Interviewer: The target is a sigma factor-like helix-turn-helix DNA-binding protein from an unclassified Sphingomonas.

Its sequence is: MTRRAREAAELVRLAAAIDTLPMAERAVYLLGAVDGLDYPRIGFRLGLSVEEVERLTASAVLAVSRALDRDDEPQKPQE

The starting antibody Fv, numbered sequentially along each chain, is: VH: EVQLVQSGAEVKKPGESLKISCKGSGYDVTDLNLGWVRQMPGKGLEWMGIIGLHDGDIRYSPSFQGQVTISADKSITTAYLQWSSLKASDTAMYYCARLRINLEESSFHWGQGTLVTVSS VL: DIVMTQTPLSSPVTLGQPASISCRSSQSLNPLILALLSYWLQQRPGQPPRLLIYEASKRASGVPDRFSGSGAGTDFTLKISRVEAEDVGVYYCMQSDDEPRTFGGGTKVEIK

Modelled complex:
């Protein structure tokens, strides 16, 4: 697999992982991690406190990271 | 179940000042972001600006920046919309509204509206 | 500013027949966010607006299933499968993807 083909596949997997998140987590993830907004601005757009944005962001980032790491793992040998 | 209750209708003359209010009640009102929406007679809806009650941060829509003042009194969960000098073109219905993205759904609450009539 | 363009301006409909309202946004830099933060509102005569549809296609609590929303990218549609007398009013699309929040110009639904 070329580097360019692998990077395209990773973007598809990222989009799929984001799509599985609950509504609020998906919104904070897209605005923060993808669009680069800070937490106060995310809170303003979504009607959430900064504390809520922090908690939702942490949960979303963890879920996305776990989904991407799982997809990158080699096929385990049969046991 | 947030409820938004606005102050009563106003009849004013050009040049007068005015301050109208929107009081939020219900659970979790400390995190309330309140916005003001204008509806001119026979026209559509326009966002004017939004204030966060928890921190007092304000964001105006560009066409309303410098035209009105949005403020809040956090201790009574109330937002205000204020004019220093009313114009006849300020005649409109003014709504307060709250949009919130909850974990699995959106909620969008509206006050009953405050009719402001400015005539000579 | 994201401009939300609604068509038609007026939709006179025979009672019991369907109505369809279109909304197009001027921008779609991130279509996932725009669909996520897109809404349909109903304003009955003399009443404040109320939420019908959020996330482009999800019905708010208490909204009858004759209302449906669809769309992705920049194009969104609200359909009423069978218009009833209580559906008379003005319908607005709205986005909260970018500041400022903006409404469409409105579509008046009326019984002919």
């Amino acid at each position: 697999m070329t580097r360019r083909a692998r990077e395209a596949a990773e973007l598809v997997r990222l989009a799929a992982a984001i799509d599985t998140l609950p509504m609020a987590e998906r919104a904070v993830y897209l605005l923060g991690a993808v669009d680069g907004l800070d937490y106060p601005r995310i809170g303003f757009r979504l009607g959430l406190s900064v504390e809520e944005v922090e908690r939702l962001t942490a949960s979303a980032v963890l879920a996305v990271s776990r989904a991407l790491d799982r997809d990158d793992e080699p096929q385990k040998p049969q046991e | 179940e947030v409820q938004l209750v606005q102050s009563g209708a106003e009849v004013k003359k050009p040049g007068e000042s005015l301050k109208i209010s929107c009081k939020g009640s219900g659970y979790d009102v400390t995190d309330l972001n309140l916005g003001w929406v204008r509806q001119m007679p026979g026209k559509g809806l326009e966002w004017m600006g939004i204030i966060g009650l928890h921190d007092g941060d304000i964001r105006y829509s560009p066409s309303f920046q410098g035209q009105v003042t949005i403020s809040a009194d956090k201790s009574i969960t109330t937002a205000y919309l204020q004019w220093s000098s009313l114009k006849a073109s300020d005649t409109a219905m003014y709504y307060c509204a709250r949009l919130r993205i909850n974990l699995e759904e959106s909620s969008f609450h509206w006050g009953q509206g405050t009719l402001v009539t400015v005539s000579s | 500013d994201i401009v939300m363009t609604q068509t038609p301006l007026s939709s006179p409909v025979t009672l019991g027949q369907p109505a369809s309202i279109s909304c197009r946004s001027s921008q779609s830099l991130n279509p996932l966010i725009l669909a996520l933060l897109s809404y349909w509102l109903q304003q009955r005569p003399g009443q404040p607006p109320r939420l019908l549809i959020y996330e482009a296609s999800k019905r708010a609590s208490g909204v009858p299933d004759r209302f449906s929303g669809s769309g992705a990218g920049t194009d969104f549609t609200l359909k009423i499968s069978r218009v009833e007398a209580e559906d008379v009013g003005v319908y607005y699309c709205m986005q909260s993807d970018d500041e400022p929040r903006t409404f469409g110009g409105g579509t008046k639904v009326e019984i002919k």

Designer: All structures and outcomes here come from comparing computed models, not from measurements.

Interviewer: The first step combines VH N33->Y in CDR-H1, VH E104->N in CDR-H3 and VL D98->E in CDR-L3. What happens?

Designer: The design is predicted to bind better and becomes the reference. VH N33 touched only target G47, whereas tyrosine lies against G43, F44, G47 and L48, where a helix runs into a loop, and hydrogen-bonds to the L48 backbone. The other mutations give up packing on target P22 and a salt bridge to R45, respectively. The tyrosine may explain the gain, but this step doesn't isolate it.

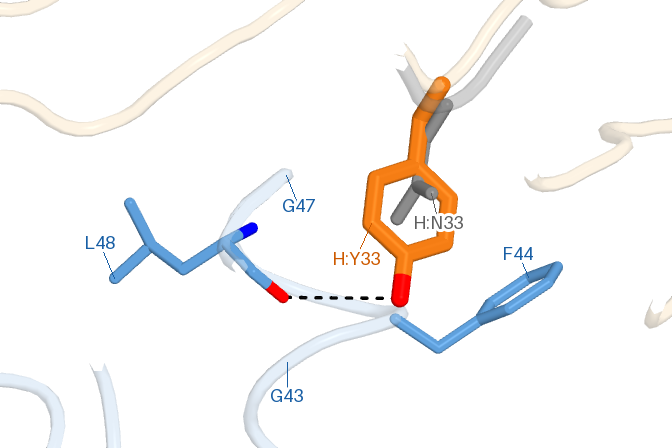
VH N33->Y, with the old side chain gray, the new one orange, and target G43, F44, G47 and L48 blue. Each close-up shows one of several predicted models, with close polar atoms joined by dashes; the text goes by what most predictions agree on, which may be fewer bonds.

Interviewer: What about VH N104->F on that reference?

Designer: Predicted binding is about the same, so asparagine stays. It only grazed target P22 and M23, while phenylalanine rests against P22. That extra nonpolar contact apparently adds little.

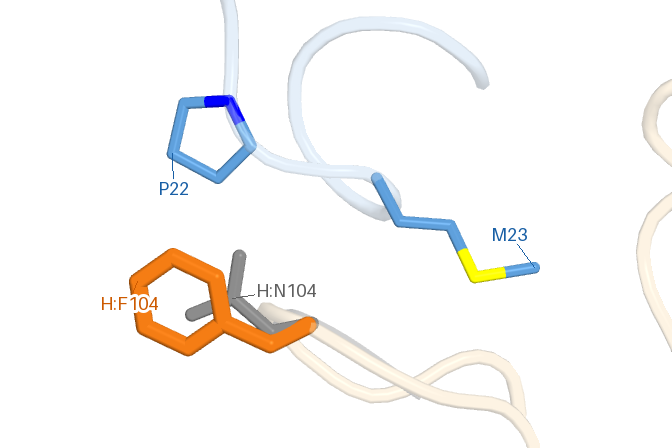
VH N104->F beside target P22 and M23.

Interviewer: And VH Y33->F, with VL L36->Y in CDR-L1 and VL E55->L in CDR-L2?

Designer: Together they are predicted to weaken binding greatly. Phenylalanine keeps the ring's packing but, without a hydroxyl, loses the hydrogen bond to target L48. VL L55 trades a salt bridge with target R26 for contact with M23. VL Y36 also leaves R26, though it bonds to the M23 backbone. The lost polar pairings are plausible causes, but their shares are unknown.

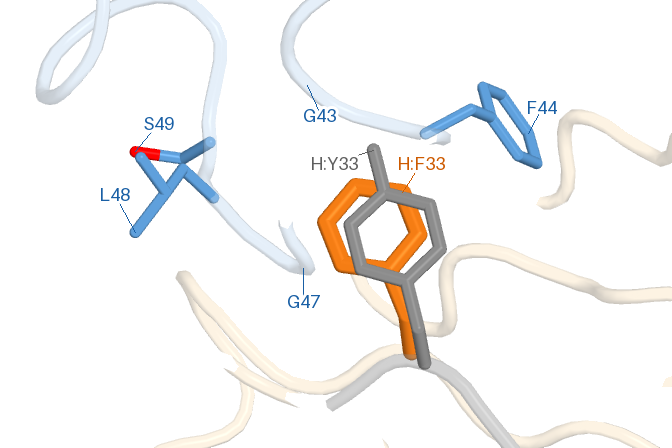
VH Y33->F with target G43, F44, G47, L48 and S49.

Interviewer: How does VH Y33->W do alone?

Designer: It is predicted to bind worse. Tryptophan still bonds to the target L48 backbone and touches F44 and G47, but loses tyrosine's packing against G43 and L48. The larger ring seems to fit this turn less closely.

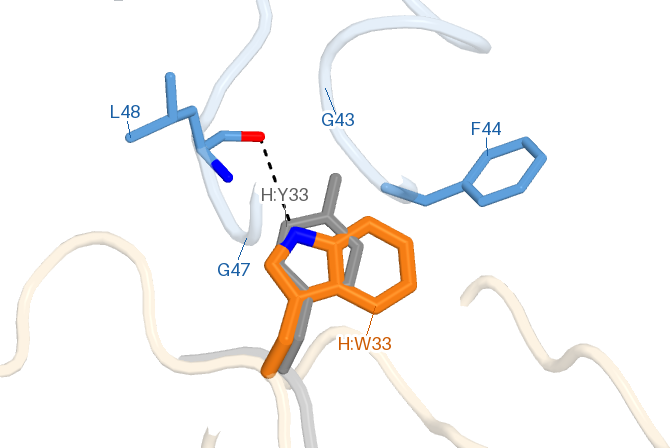
VH Y33->W near target G43, F44, G47 and L48.

Interviewer: What does VH L103->V do in CDR-H3?

Designer: It is predicted to weaken binding. The main-chain hydrogen bonds to target M23 and A24 survive, but contact with P22 goes. Valine is probably too short to cover that proline just ahead of the helix.

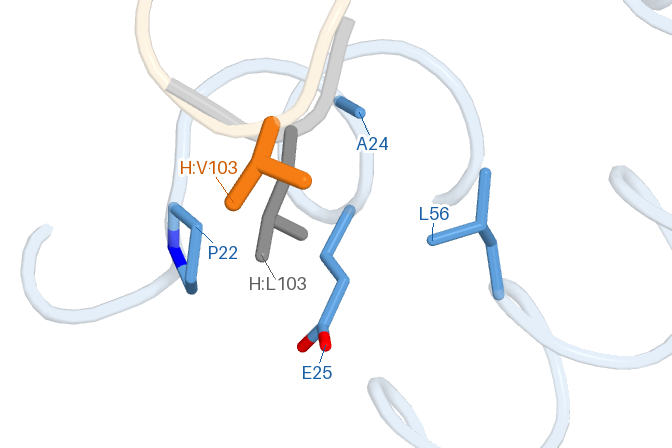
VH L103->V with target P22, A24, E25 and L56.

Interviewer: Suppose CDR-L1 takes VL I33->F, L36->R and L37->T together.

Designer: That design is predicted to bind far worse, and the model cannot place it reliably. The original aliphatic side chains covered target M23, R26, A27, L30 and L31 along one helix, plus L46. Added bulk, polarity or a positive charge near R26 might each disrupt this mostly nonpolar patch, but there are no dependable new contacts to check.

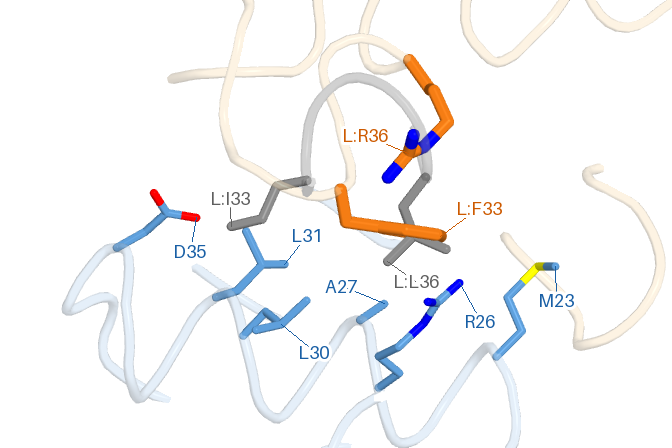
VL I33->F and L36->R with target M23, R26, A27, L30, L31 and D35.

Interviewer: Back in CDR-H3, what about VH R100->N?

Designer: It is predicted to weaken binding sharply, leaving the complex's arrangement uncertain. Arginine bonded to the target G47 backbone, lay along L48 and formed a salt bridge with E52. Short, neutral asparagine presumably has neither the reach nor the charge to replace it.

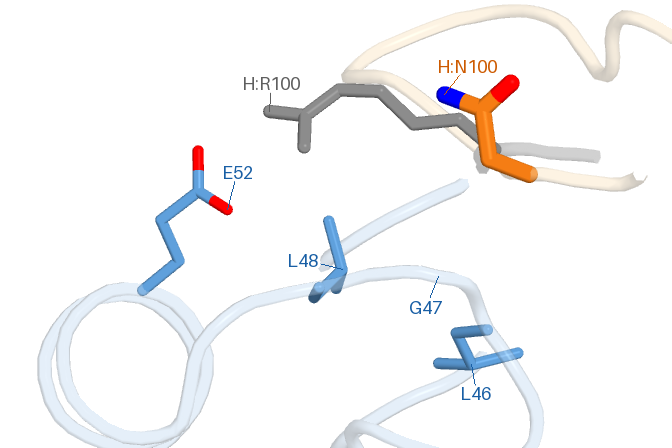
VH R100->N beside target L46, G47, L48 and E52.

Interviewer: How about VH I101->F in CDR-H3, VL N30->F in CDR-L1 and VL E55->M?

Designer: The combination is predicted to bind much worse, again without a trustworthy placement. VH I101 sat among target M23, A24 and L46, where a ring may be too large. Methionine at VL 55 cannot keep the salt bridge to target R26, and VL N30 only brushed target L30, V34 and D35. No single mutation can be blamed.

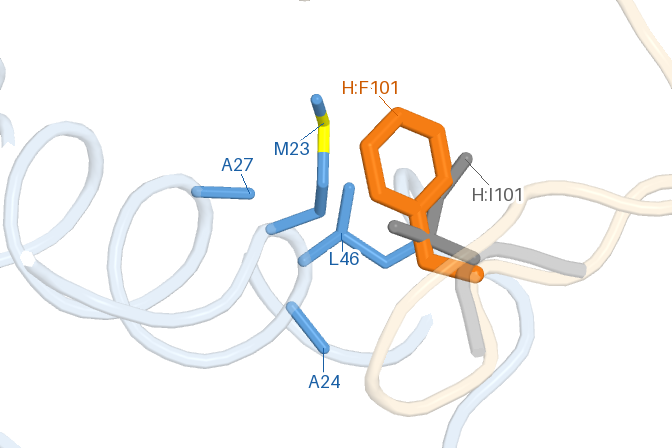
VH I101->F among target M23, A24, A27 and L46.

Interviewer: And VH I101->T, with VL I33->T and, in CDR-L3, VL R101->Y?

Designer: These are predicted to weaken binding. VH T101 keeps isoleucine's contacts but brings a hydroxyl into nonpolar surroundings. VL T33 holds target L30 and loses L31, while VL Y101 leans on target R45, which the arginine scarcely reached. Poorer hydrophobic burial could explain the result, though the effects aren't separated.

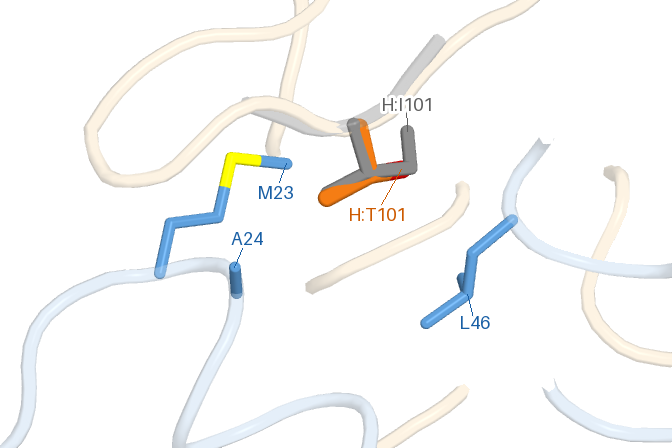
VH I101->T with target M23, A24 and L46.

Interviewer: What follows from VH Y33->E?

Designer: It is predicted to bind far worse. Glutamate still meets target F44 and G47, but loses the packing on G43 and L48 and the backbone hydrogen bond. It probably also pays to shed water from its charge where a neutral ring had fitted.

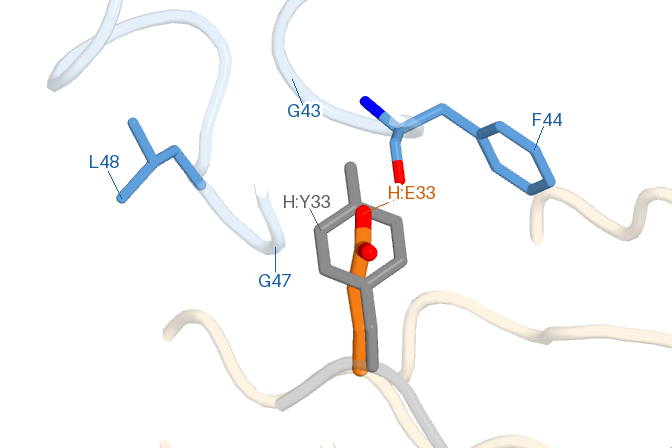
VH Y33->E beside target G43, F44, G47 and L48.

Interviewer: What about VH R100->M?

Designer: That is predicted to weaken binding greatly. Methionine merely skims target L46 and G47, losing arginine's hold on G47, L48 and E52, and VH Y33 loses its bond to target L48 too. Taken with the asparagine result, this suggests that length alone is insufficient and that arginine's charged, hydrogen-bonding tip matters.

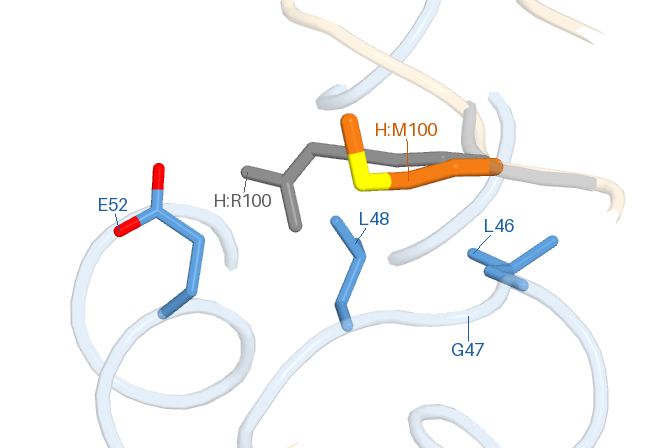
VH R100->M near target L46, G47, L48 and E52.

Interviewer: How does VH L103->N compare with the reference?

Designer: It is predicted to bind worse. Asparagine touches target P22 and A24 and hydrogen-bonds to A24 and E25, but leucine's main-chain pairing with M23 and A24 is gone. So are the salt bridge from VH R100 to target E52 and the contact of VL L36 with target M23. The new polar bonds may come at the price of shifting the loop.

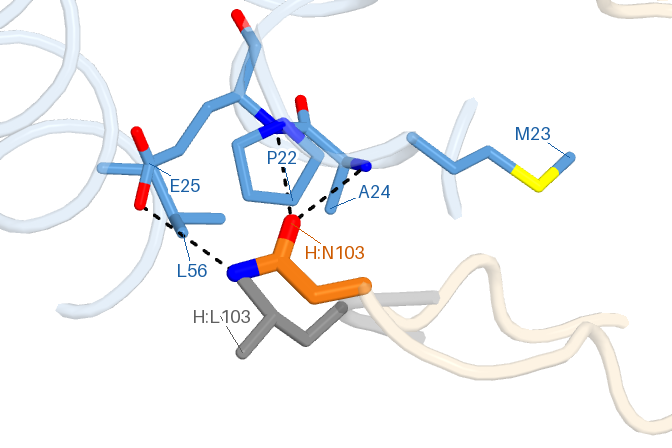
VH L103->N with target P22, M23, A24 and E25.

Interviewer: What does VH I101->V do?

Designer: It is predicted to strengthen binding, and this becomes the reference. Valine keeps the packing on target M23, A24 and L46 and the main-chain bond to L46, while VL E55 gains contact with target M23. A smaller nonpolar side chain may seat more comfortably, but such similar contacts don't really explain the gain.

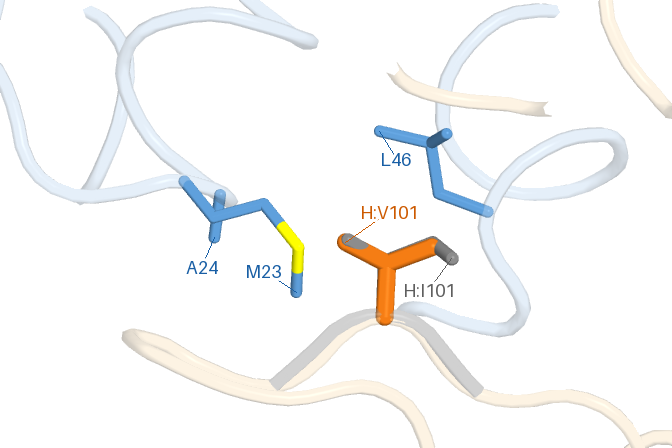
VH I101->V among target M23, A24 and L46.

Interviewer: And VH D31->N in CDR-H1?

Designer: Predicted binding is essentially unchanged, so the reference stands. Aspartate touched target S49 and sat near the similarly charged E52. Asparagine hydrogen-bonds to E52 instead, while VL R101 loses a bond to the target R45 backbone. Relieving the apparent repulsion brings no net benefit.

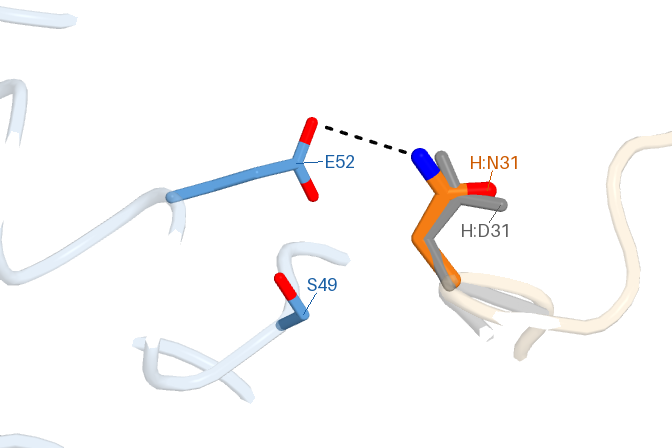
VH D31->N beside target S49 and E52.

Interviewer: What about VH S106->A in CDR-H3?

Designer: The design is predicted to bind better and takes over as the reference. Serine hardly met target M23, whereas alanine packs against it, and a methyl group plausibly suits methionine better than a hydroxyl does. Elsewhere, VL N30 gains a hydrogen bond to target D35, while VL E55 and VL R101 lose contacts with target M23 and R45, respectively.

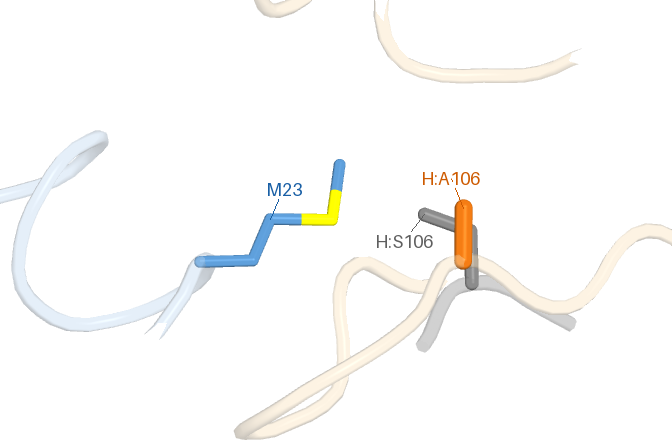
VH S106->A next to target M23.

Interviewer: How does VL L36->W fare?

Designer: It is predicted to weaken binding. Leucine fitted against target M23, R26 and A27, while tryptophan moves along the helix to R26 and L30. VL N30 loses its bond to target D35, and VL I33 comes off target L31, suggesting that the bulky ring displaces CDR-L1.

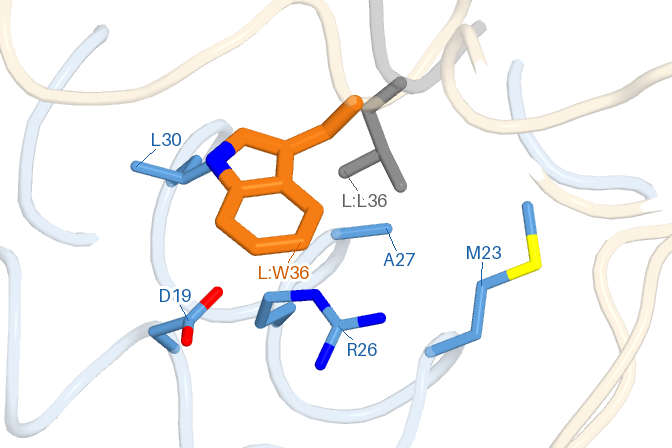
VL L36->W with target M23, R26, A27 and L30.

Interviewer: What happens with VH I58->L in CDR-H2, plus VL D97->G and E98->I in CDR-L3?

Designer: The design is predicted to bind about as well, and the mutations aren't kept. VH 58 loses a marginal contact with target F44, and VL 98 still only grazes target R45. Glycine at VL 97 removes a negative charge near target D35 and retains the main-chain bond to R45. VL E99 gains a salt bridge to target R41, but VH Y33 loses its bond to target L48, so gains and losses may cancel.

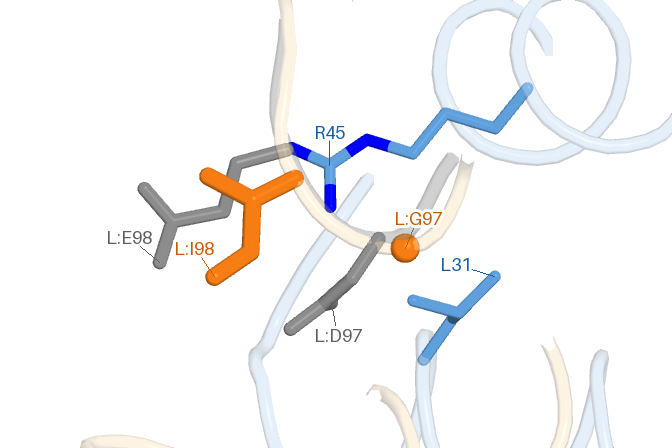
VL D97->G and E98->I near target L31 and R45.

Interviewer: And VH D31->Q?

Designer: Predicted binding hardly moves, so aspartate stays. Glutamine removes the like charge near target E52 but makes only glancing contact with it and S49, and VL E99 loses its salt bridge to target R45. As with asparagine, neutralizing this position seems to offer little.

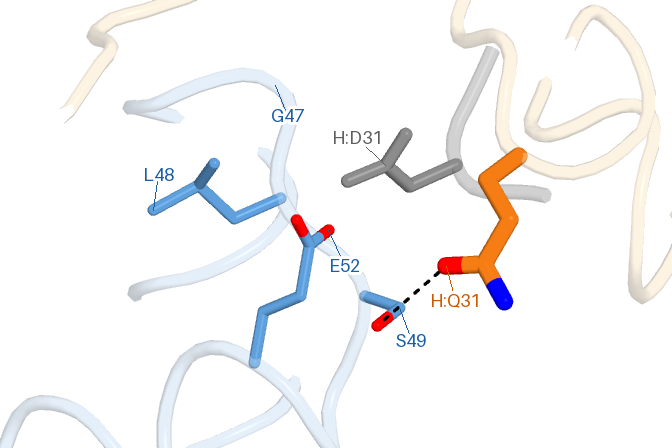
VH D31->Q with target G47, L48, S49 and E52.

Interviewer: Which design comes out best overall?

Designer: The one carrying VH N33->Y, I101->V, E104->N and S106->A, with VL D98->E. It is predicted to bind far better than the start, and its interface is modelled with confidence.

Its sequence is: VH: EVQLVQSGAEVKKPGESLKISCKGSGYDVTDLYLGWVRQMPGKGLEWMGIIGLHDGDIRYSPSFQGQVTISADKSITTAYLQWSSLKASDTAMYYCARLRVNLNEASFHWGQGTLVTVSS VL: DIVMTQTPLSSPVTLGQPASISCRSSQSLNPLILALLSYWLQQRPGQPPRLLIYEASKRASGVPDRFSGSGAGTDFTLKISRVEAEDVGVYYCMQSDEEPRTFGGGTKVEIK

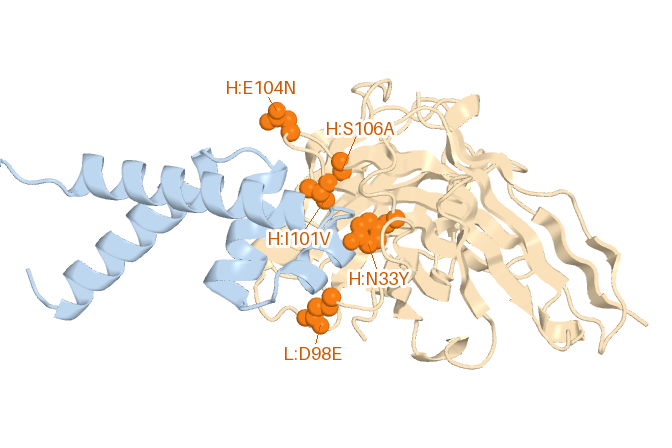
The whole final complex, with the target pale blue, the binder pale orange and side chains that differ from the start as orange spheres.

Interviewer: So what does this target want from a binder?

Designer: Around target G47 and L48, the predictions favor tyrosine at VH 33, for its ring and hydroxyl, and arginine at VH 100, which also reaches target E52. Around target P22, M23 and A24, they favor nonpolar side chains of closely matched size: valine at VH 101, leucine at VH 103 and alanine at VH 106, with CDR-H3's main-chain bonds intact.

They also favor leucine at VL 36 against the target helix. Aliphatic residues at VL 33 and 37, and VL E55 paired with target R26, look worth keeping, though that evidence comes only from combined mutations.

The predictions argue against replacing VH R100, putting tryptophan or glutamate at VH 33, shortening VH 103 or making it polar, and crowding VL 36. Neutralizing VH D31 or adding a ring at VH 104 is predicted to make little difference.